Designing a minibinder against a bacterial CoA-binding protein

The target is a bacterial CoA-binding protein.

Target sequence: MRSLAASLRRIAVLGIKPDDRTYEPAHYVPAKLQRLGVEIVPVPTRYPEVDVILGVPVQRDLRAVGAVDLVCVFRRTEDLPPHEADLVALGPPAVWLQSGIRDDAFAARLVEAGIDVVQSRCLMVERMRG

Starting binder sequence: GEEEEDLEEMIIVQLDFMKDVAEGDPELKQILNELDEVLEKKGPSKELLKALKEAGKEFIKLPPKERRKLMRKILKKFKNQ

A model of the two together, with the target as the first chain:
Amino acid sequence: MRSLAASLRRIAVLGIKPDDRTYEPAHYVPAKLQRLGVEIVPVPTRYPEVDVILGVPVQRDLRAVGAVDLVCVFRRTEDLPPHEADLVALGPPAVWLQSGIRDDAFAARLVEAGIDVVQSRCLMVERMRG
Amino acid sequence: GEEEEDLEEMIIVQLDFMKDVAEGDPELKQILNELDEVLEKKGPSKELLKALKEAGKEFIKLPPKERRKLMRKILKKFKNQ
């Protein structure tokens, strides 16, 4: 049985960082996934001057990202709640909270809305391990 | 535990980044492979993660000789713990 990480085709990355932050996981992880063939929709929450990340025009409206296999989240735990309404409205099959990001109440509300949640794991590491 | 697994993942991400930059530098790649062995034998630590994150900011900017010097220093510190 393939893991969710092994079969990804298109994901949104909420909280992605710009191309000048190559050493930061919020940039390096999506960059690595893109090199492995995953289509990336960059959804930054900061850097209003930045129009393109990883060669793709940024999408600042999470509700407008289209069909994705999951939303990969690089937001601090305390910054998660403002995104709940947009995530529920988008209704992706899954939301993936990156390493160190865990909020059981937030995750439970997404699950109640029909969205699977992975907490506190690195999508890149899981993709590479199988 | 869960905290230890998160720490290990973060270290793996940092080392993978450095290995990509080290493409074409077999001496540097060997130093990074030895850090993999330190991680496997001694386990992850917050001190190692902090050292790798701080090094990562400078790593891109350094010429190859300085990259090797930086990573040998980190390897020596954590191999001897």
């Amino acid at each position: 049985m393939r893991s969710l990480a092994a079969s990804l085709r298109r994901i949104a990355v909420l909280g992605i960082k710009p191309d000048d932050r190559t050493y930061e996981p919020a940039h390096y992880v999506p960059a690595k996934l893109q090199r492995l063939g995953v289509e990336i929709v960059p959804v930054p929450t900061r850097y209003p001057e930045v129009d393109v990340i990883l060669g793709v025009p940024v999408q600042r409206d999470l509700r407008a990202v289209g069909a994705v296999d999951l939303v990969c989240v690089f937001r601090r735990t305390e910054d998660l709640p403002p995104h709940e309404a947009d995530l529920v409205a988008l209704g992706p099959p899954a939301v993936w909270l990156q390493s160190g990001i865990r909020d059981d109440a937030f995750a439970a509300r997404l699950v109640e809305a029909g969205i699977d949640v992975v907490q506190s794991r690195c999508l890149m590491v899981e993709r590479m391990r199988g | 535990g869960e905290e230890e697994e998160d720490l290990e993942e973060m270290i793996i991400v940092q080392l993978d980044f450095m290995k990509d930059v080290a493409e074409g530098d077999p001496e540097l790649k060997q130093i990074l492979n030895e850090l993999d062995e330190v991680l496997e034998k001694k386990g992850p630590s917050k001190e190692l993660l902090k050292a790798l994150k701080e090094a990562g900011k400078e790593f891109i900017k350094l010429p190859p000789k300085e990259r090797r010097k930086l990573m040998r220093k980190i390897l020596k510190k954590f191999k001897n713990q």

All structures and binding outcomes here come from computation, and none has been measured.

Candidate 1. V13R, in the binder's first helix, is predicted to bind far worse than the starting design. The valine packs against the target's P25, Y28 and M124, whereas the arginine variant cannot be placed on the target with confidence. A long, charged side chain probably fits poorly in this largely nonpolar spot. The starting design remains the running best.

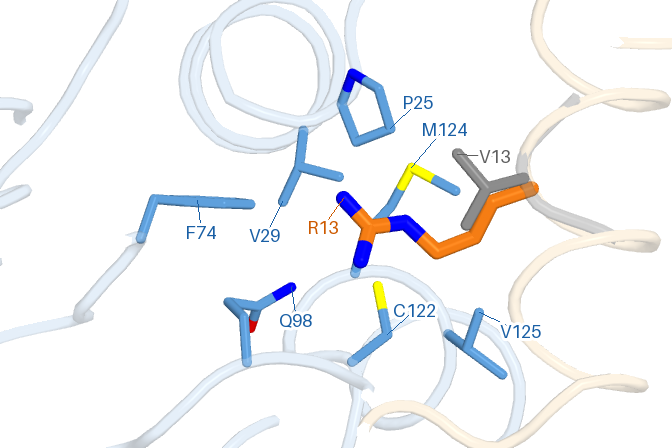
V13R laid onto the earlier pose near target P25, V29, C122 and M124, with the old side chain gray, the new one orange and target residues blue. Only one of the repeated predictions is pictured each time, with dashes for its possible hydrogen bonds; some don't hold up in repeat predictions, and the text doesn't count them.

Candidate 2. With G56A, in the third helix, predicted affinity increases greatly. Glycine and alanine both only graze the target's Y23, so the contacts do not explain the gain. Alanine favors helical structure more than glycine does and may steady this part of the binder. This design becomes the running best.

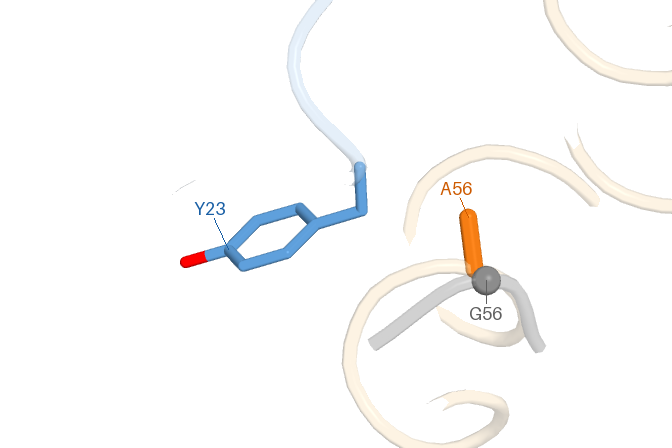
G56A beside target Y23.

Candidate 3. F17L, in the first helix, comes out far behind in the prediction. Phenylalanine lies against the target's T22, Y23 and Y28, while leucine keeps the tyrosines but loses T22. Other contacts shift too, with binder M10 leaving target S99 and binder V13 leaving target P25. A broad aromatic ring seems to fill the space by the tyrosines better than leucine can. F17 stays.

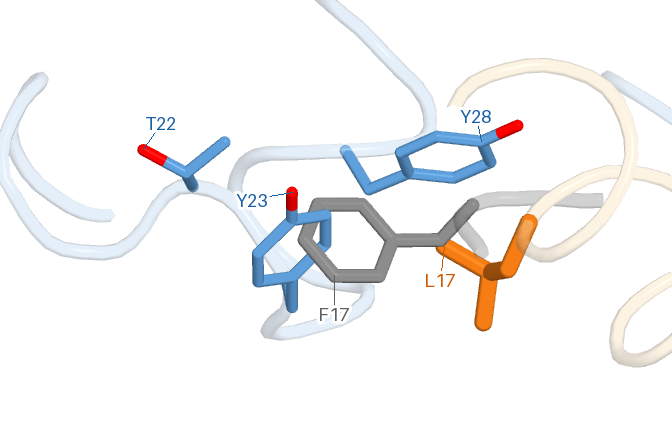
F17L with target T22, Y23 and Y28.

Candidate 4. D20S leaves predicted binding about the same. This first-helix aspartate hydrogen-bonds to and packs against the target's Y28, and forms salt bridges with its K32 and R35. Serine merely brushes Y28. Losing so much at no clear cost suggests that these interactions add little net benefit, perhaps because water competes for them. The running best keeps D20.

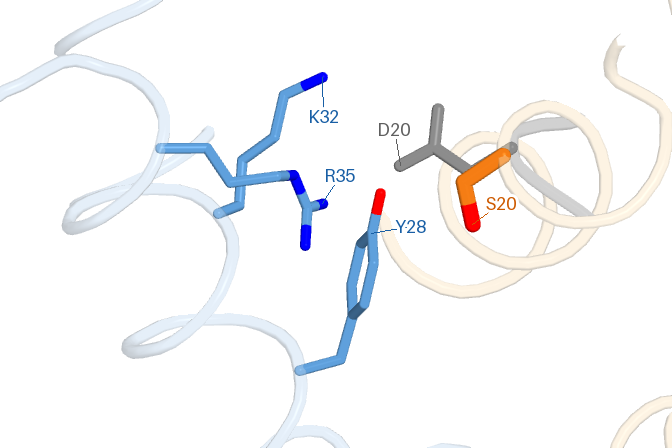
D20S with target Y28, K32 and R35.

Candidate 5. D16F is expected to hurt binding. The aspartate, also in the first helix, hydrogen-bonds to the target's Y28, packs on Y28 and M124, and pairs with the positive charge of K32. Phenylalanine rests on the target's M124, V125 and M128 instead. The added nonpolar contact apparently does not repay the lost polar interactions, and the substitution is dropped.

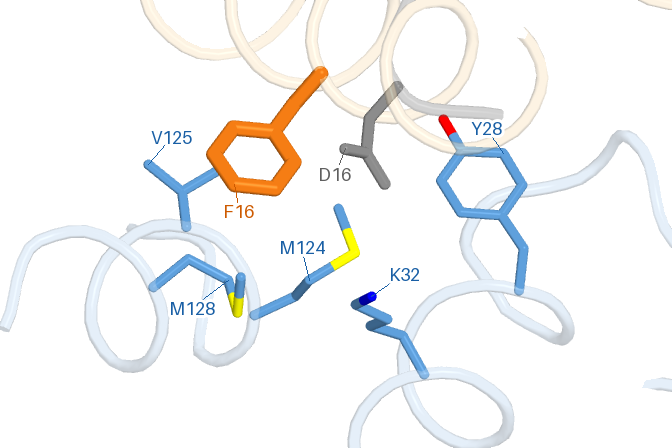
D16F with target Y28, K32, M124, V125 and M128.

Candidate 6. Together, V13Y and D20Q are predicted to bind much worse. In the running best, V13 sits against the target's P25, C122 and M124, and D20 reaches its Y28, K32 and R35. The variant has no reliable modelled placement. Crowding by tyrosine is the likelier cause, since position 13 already fared badly with a large residue and position 20 tolerated serine, but the substitutions are not tested separately. Neither is kept.

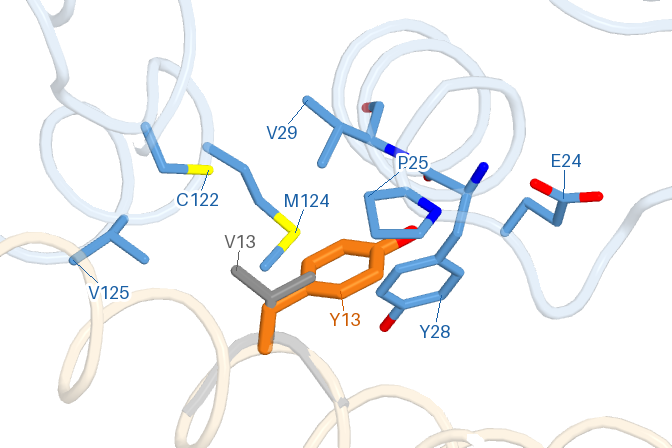
V13Y laid onto the earlier pose, with target P25, Y28, V29, C122 and M124.

Candidate 7. Predicted affinity decreases sharply with F17Q. Glutamine makes only glancing contact with the target's Y23, giving up the ring's packing on T22, Y23 and Y28. Further along the helix, binder D6 loses its links to target R102 and S120. A flexible polar side chain appears to be a poor replacement for the aromatic surface, so F17 is retained.

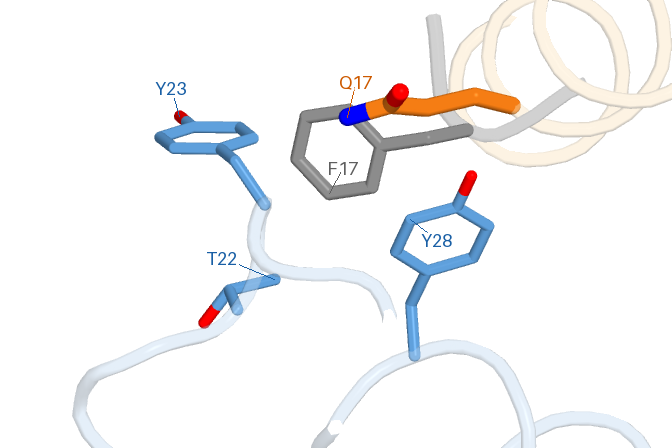
F17Q with target T22, Y23 and Y28.

Candidate 8. The pair D16S and D36S comes out behind in the prediction. S16 preserves the hydrogen bonding and packing with the target's Y28, but loses the K32 salt bridge and the M124 contact. Position 36, in the binder's second helix, has no steady contact with the target before or after. The losses at position 16 are the more plausible cause, though an indirect effect of D36S is possible. The running best is unchanged.

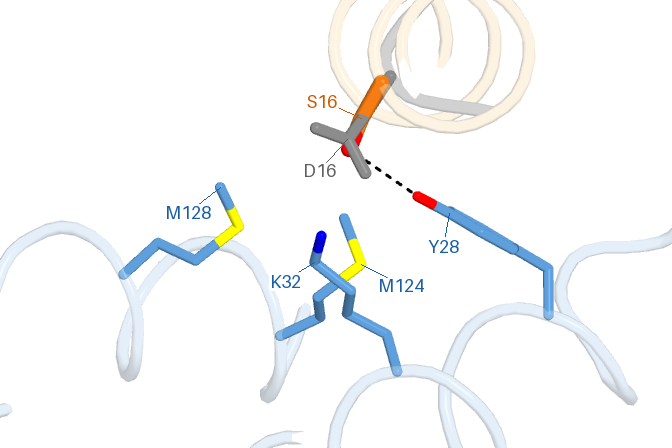
D16S with target Y28, K32, M124 and M128.

Candidate 9. E5R, near the start of the first helix, is predicted to bind better. Glutamate forms a salt bridge with the target's R121, whereas arginine packs against R121 and brings a positive charge close to both it and R102. Charge alone would suggest the opposite result. Elsewhere, binder I12 gains target V125, and binder V13 trades target C122 for V29, so a small adjustment in how the helix sits may contribute. E5R joins the running best.

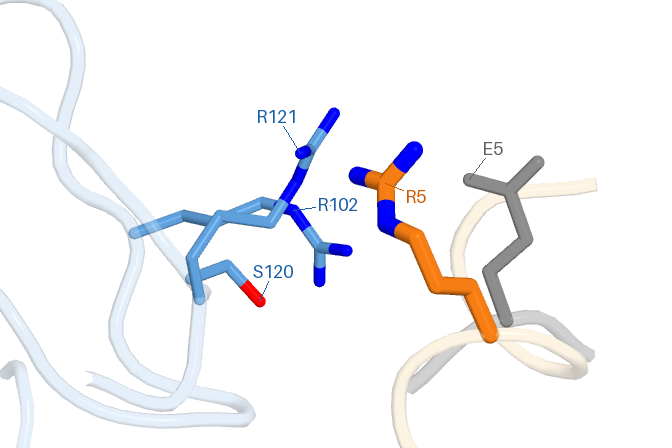
E5R with target R102, S120 and R121.

Candidate 10. R5K makes no appreciable difference to predicted binding. Lysine remains near the like charge of the target's R121 but no longer packs on it, and binder E9 loses contact with target V125. Arginine's particular packing therefore seems dispensable, as either long, basic residue serves. R5 stays in place.

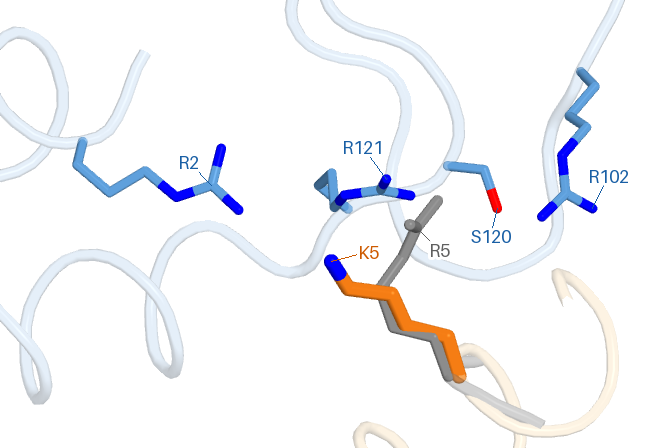
R5K with target R102, S120 and R121.

Candidate 11. E9I is expected to hurt binding severely. This first-helix glutamate hydrogen-bonds to the target's S99 and the backbone of C122, and packs against R121, C122 and V125. Isoleucine cannot make those hydrogen bonds and only skims the same surface, while binder I12 and V13 also lose some packing. Glutamate's reach and polar tip appear to outweigh any repulsion from the target's nearby E126. E9 is kept.

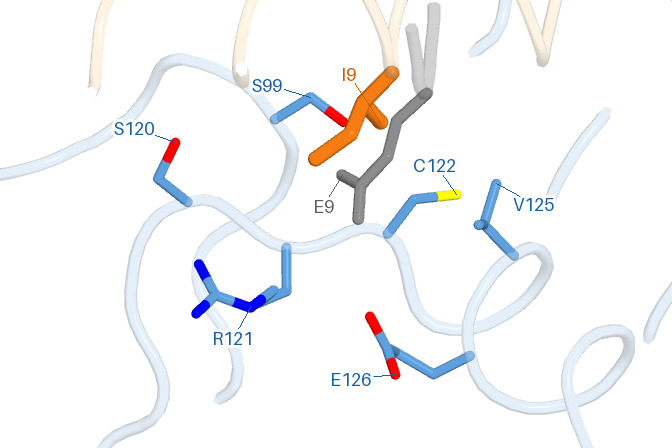
E9I with target S99, R121, C122, V125 and E126.

Candidate 12. Combining I12T with A56R puts the design far behind in the prediction. In the first helix, the smaller, more polar threonine largely gives up isoleucine's packing on the target's V125. In the third, arginine presses on the target's Y23, which alanine only grazes. Lost nonpolar contact, added bulk or both could be responsible, and neither substitution is carried forward.

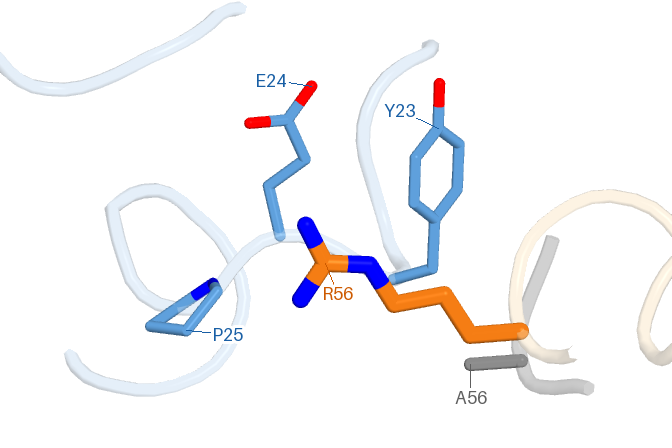
A56R with target Y23, E24 and P25.

Candidate 13. With M10L, predicted affinity holds roughly steady. Methionine and leucine both pack from the first helix against the target's S99, in a loop. This contact does not seem to need methionine's sulfur or flexibility. The running best retains M10.

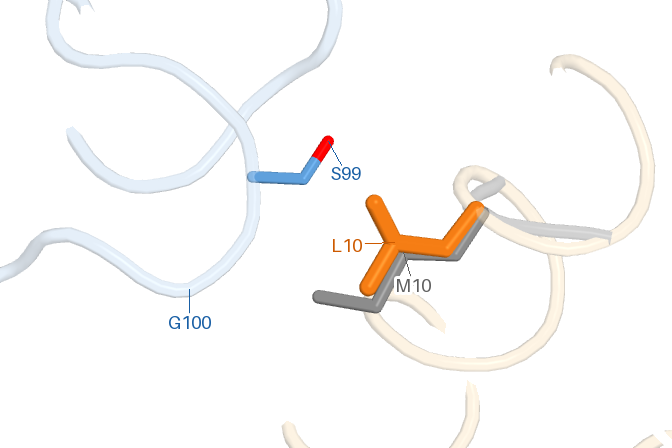
M10L with target S99 and G100.

Candidate 14. M10H is predicted to bind about as well as the running best. Histidine maintains the packing on the target's S99, although binder E9 loses its contact with target V125. Position 10 thus appears to accept a polar ring as readily as a nonpolar chain. The substitution is not adopted.

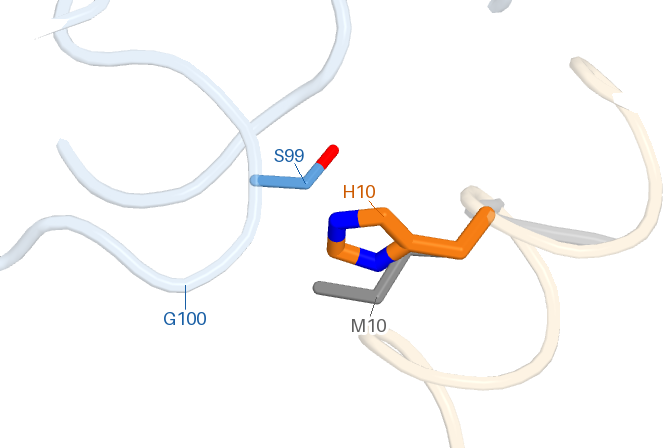
M10H with target S99 and G100.

Candidate 15. I60E, in the third helix, is expected to help binding. Isoleucine scarcely meets the target's T22 and Y23, while glutamate forms a hydrogen bond with T22. The gain plausibly comes from replacing an underused hydrophobic side chain with one that can reach a polar partner on this loop. The running best now includes E60.

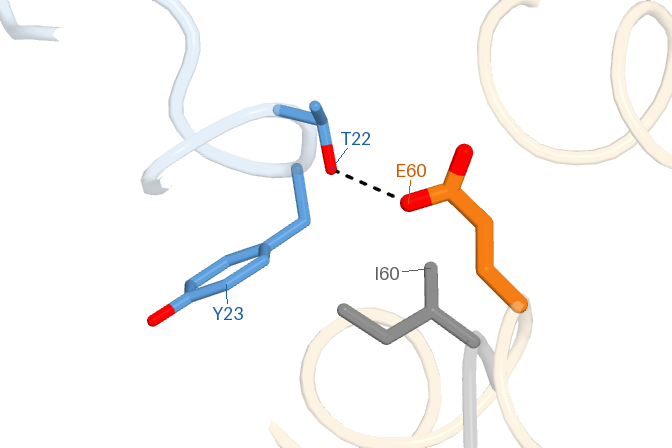
I60E with target T22 and Y23.

Candidate 16. D6V with E58K comes out ahead in the prediction. At position 6 in the first helix, aspartate's hydrogen bond to the target's S120 gives way to valine packing on S99 and G100, and binder E2 takes over the bond to S120. Position 58, in the third helix, makes no steady target contact in either form. The new packing may help, but so might the change in the binder's charge, and the two effects cannot be separated. Both substitutions enter the running best.

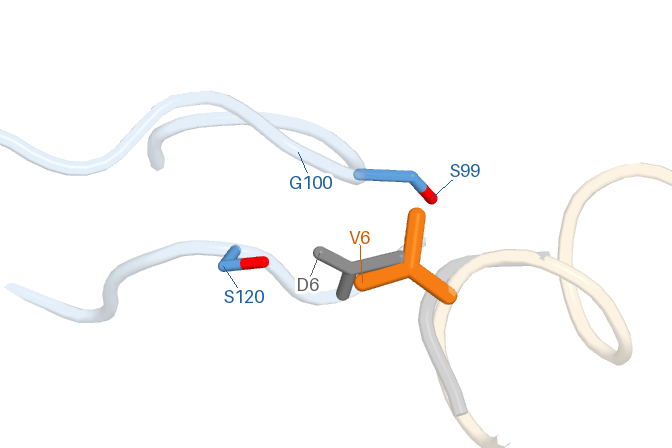
D6V with target S99, G100 and S120.

Candidate 17. F17I causes a large decrease in predicted affinity. Isoleucine still packs on the target's Y23 and Y28, but the T22 contact and a backbone hydrogen bond with Y28 disappear. Binder M10, D20 and K57 also lose contacts. Taken with leucine and glutamine, this suggests that the site depends on the size and flat shape of the ring, and that hydrophobicity alone is insufficient. F17 remains.

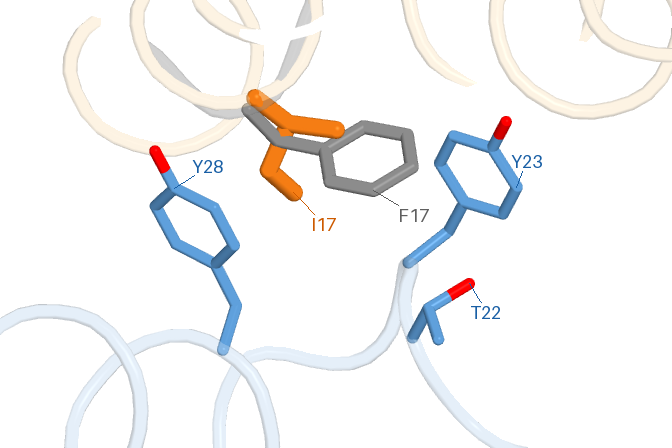
F17I with target T22, Y23 and Y28.

Candidate 18. R5W and D16L together are predicted to bind worse. Tryptophan packs on the target's R121 but lacks the hydrogen bond that R5 now makes to the S120 backbone. Leucine keeps the backbone hydrogen bond with target Y28 and packs on Y28, M124 and M128, but loses the side-chain hydrogen bond and the K32 salt bridge. That salt bridge is missing from every replacement of D16, which hints at its value, although R5W may share the blame here. Neither substitution is kept.

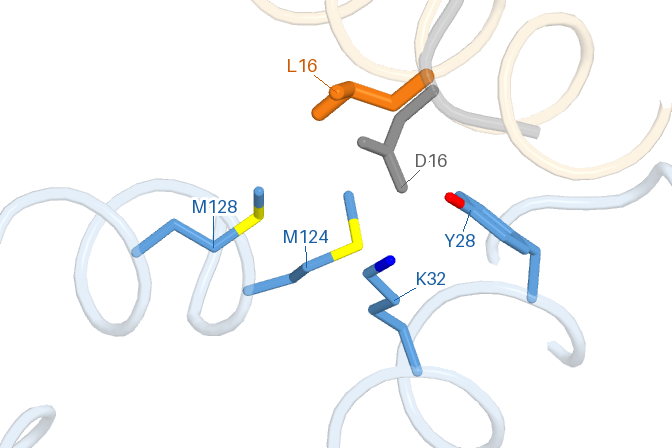
D16L with target Y28, K32, M124 and M128.

The best design overall is candidate 16, which carries E5R, D6V, G56A, E58K and I60E. It is predicted to bind far better than the starting design, and its interface is modelled with confidence.

Final binder sequence: GEEERVLEEMIIVQLDFMKDVAEGDPELKQILNELDEVLEKKGPSKELLKALKEAAKKFEKLPPKERRKLMRKILKKFKNQ

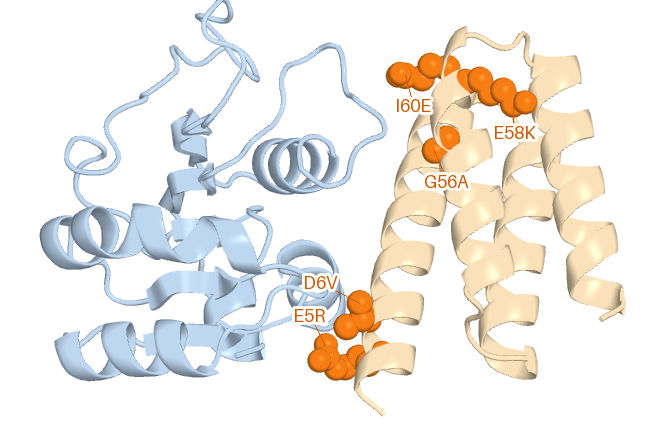
The final complex, with the target pale blue, the binder pale orange and the side chains that differ from the start as orange spheres.

The predictions favor a binder whose first helix carries the interface through positions 9, 13, 16 and 17. They call for glutamate at 9 to hydrogen-bond with the target's S99 and C122 backbone, and a compact nonpolar valine at 13 against its P25, V29 and M124. They also favor aspartate at 16 to engage the target's Y28 and K32, and phenylalanine at 17 against its T22, Y23 and Y28.

Around that core, the predictions prefer arginine or lysine to glutamate at binder position 5, alanine to glycine at 56, and a glutamate at 60 that reaches the target's T22. V6 and K58 are supported only as a pair, and the case for keeping I12 against target V125 is likewise indirect. Positions 10 and 20 tolerate the single substitutions tried. The changes to avoid, on this computed evidence, are bulky or charged residues at 13, loss of the aromatic ring at 17, and trading the acidic side chains at 9 and 16 for hydrophobic ones.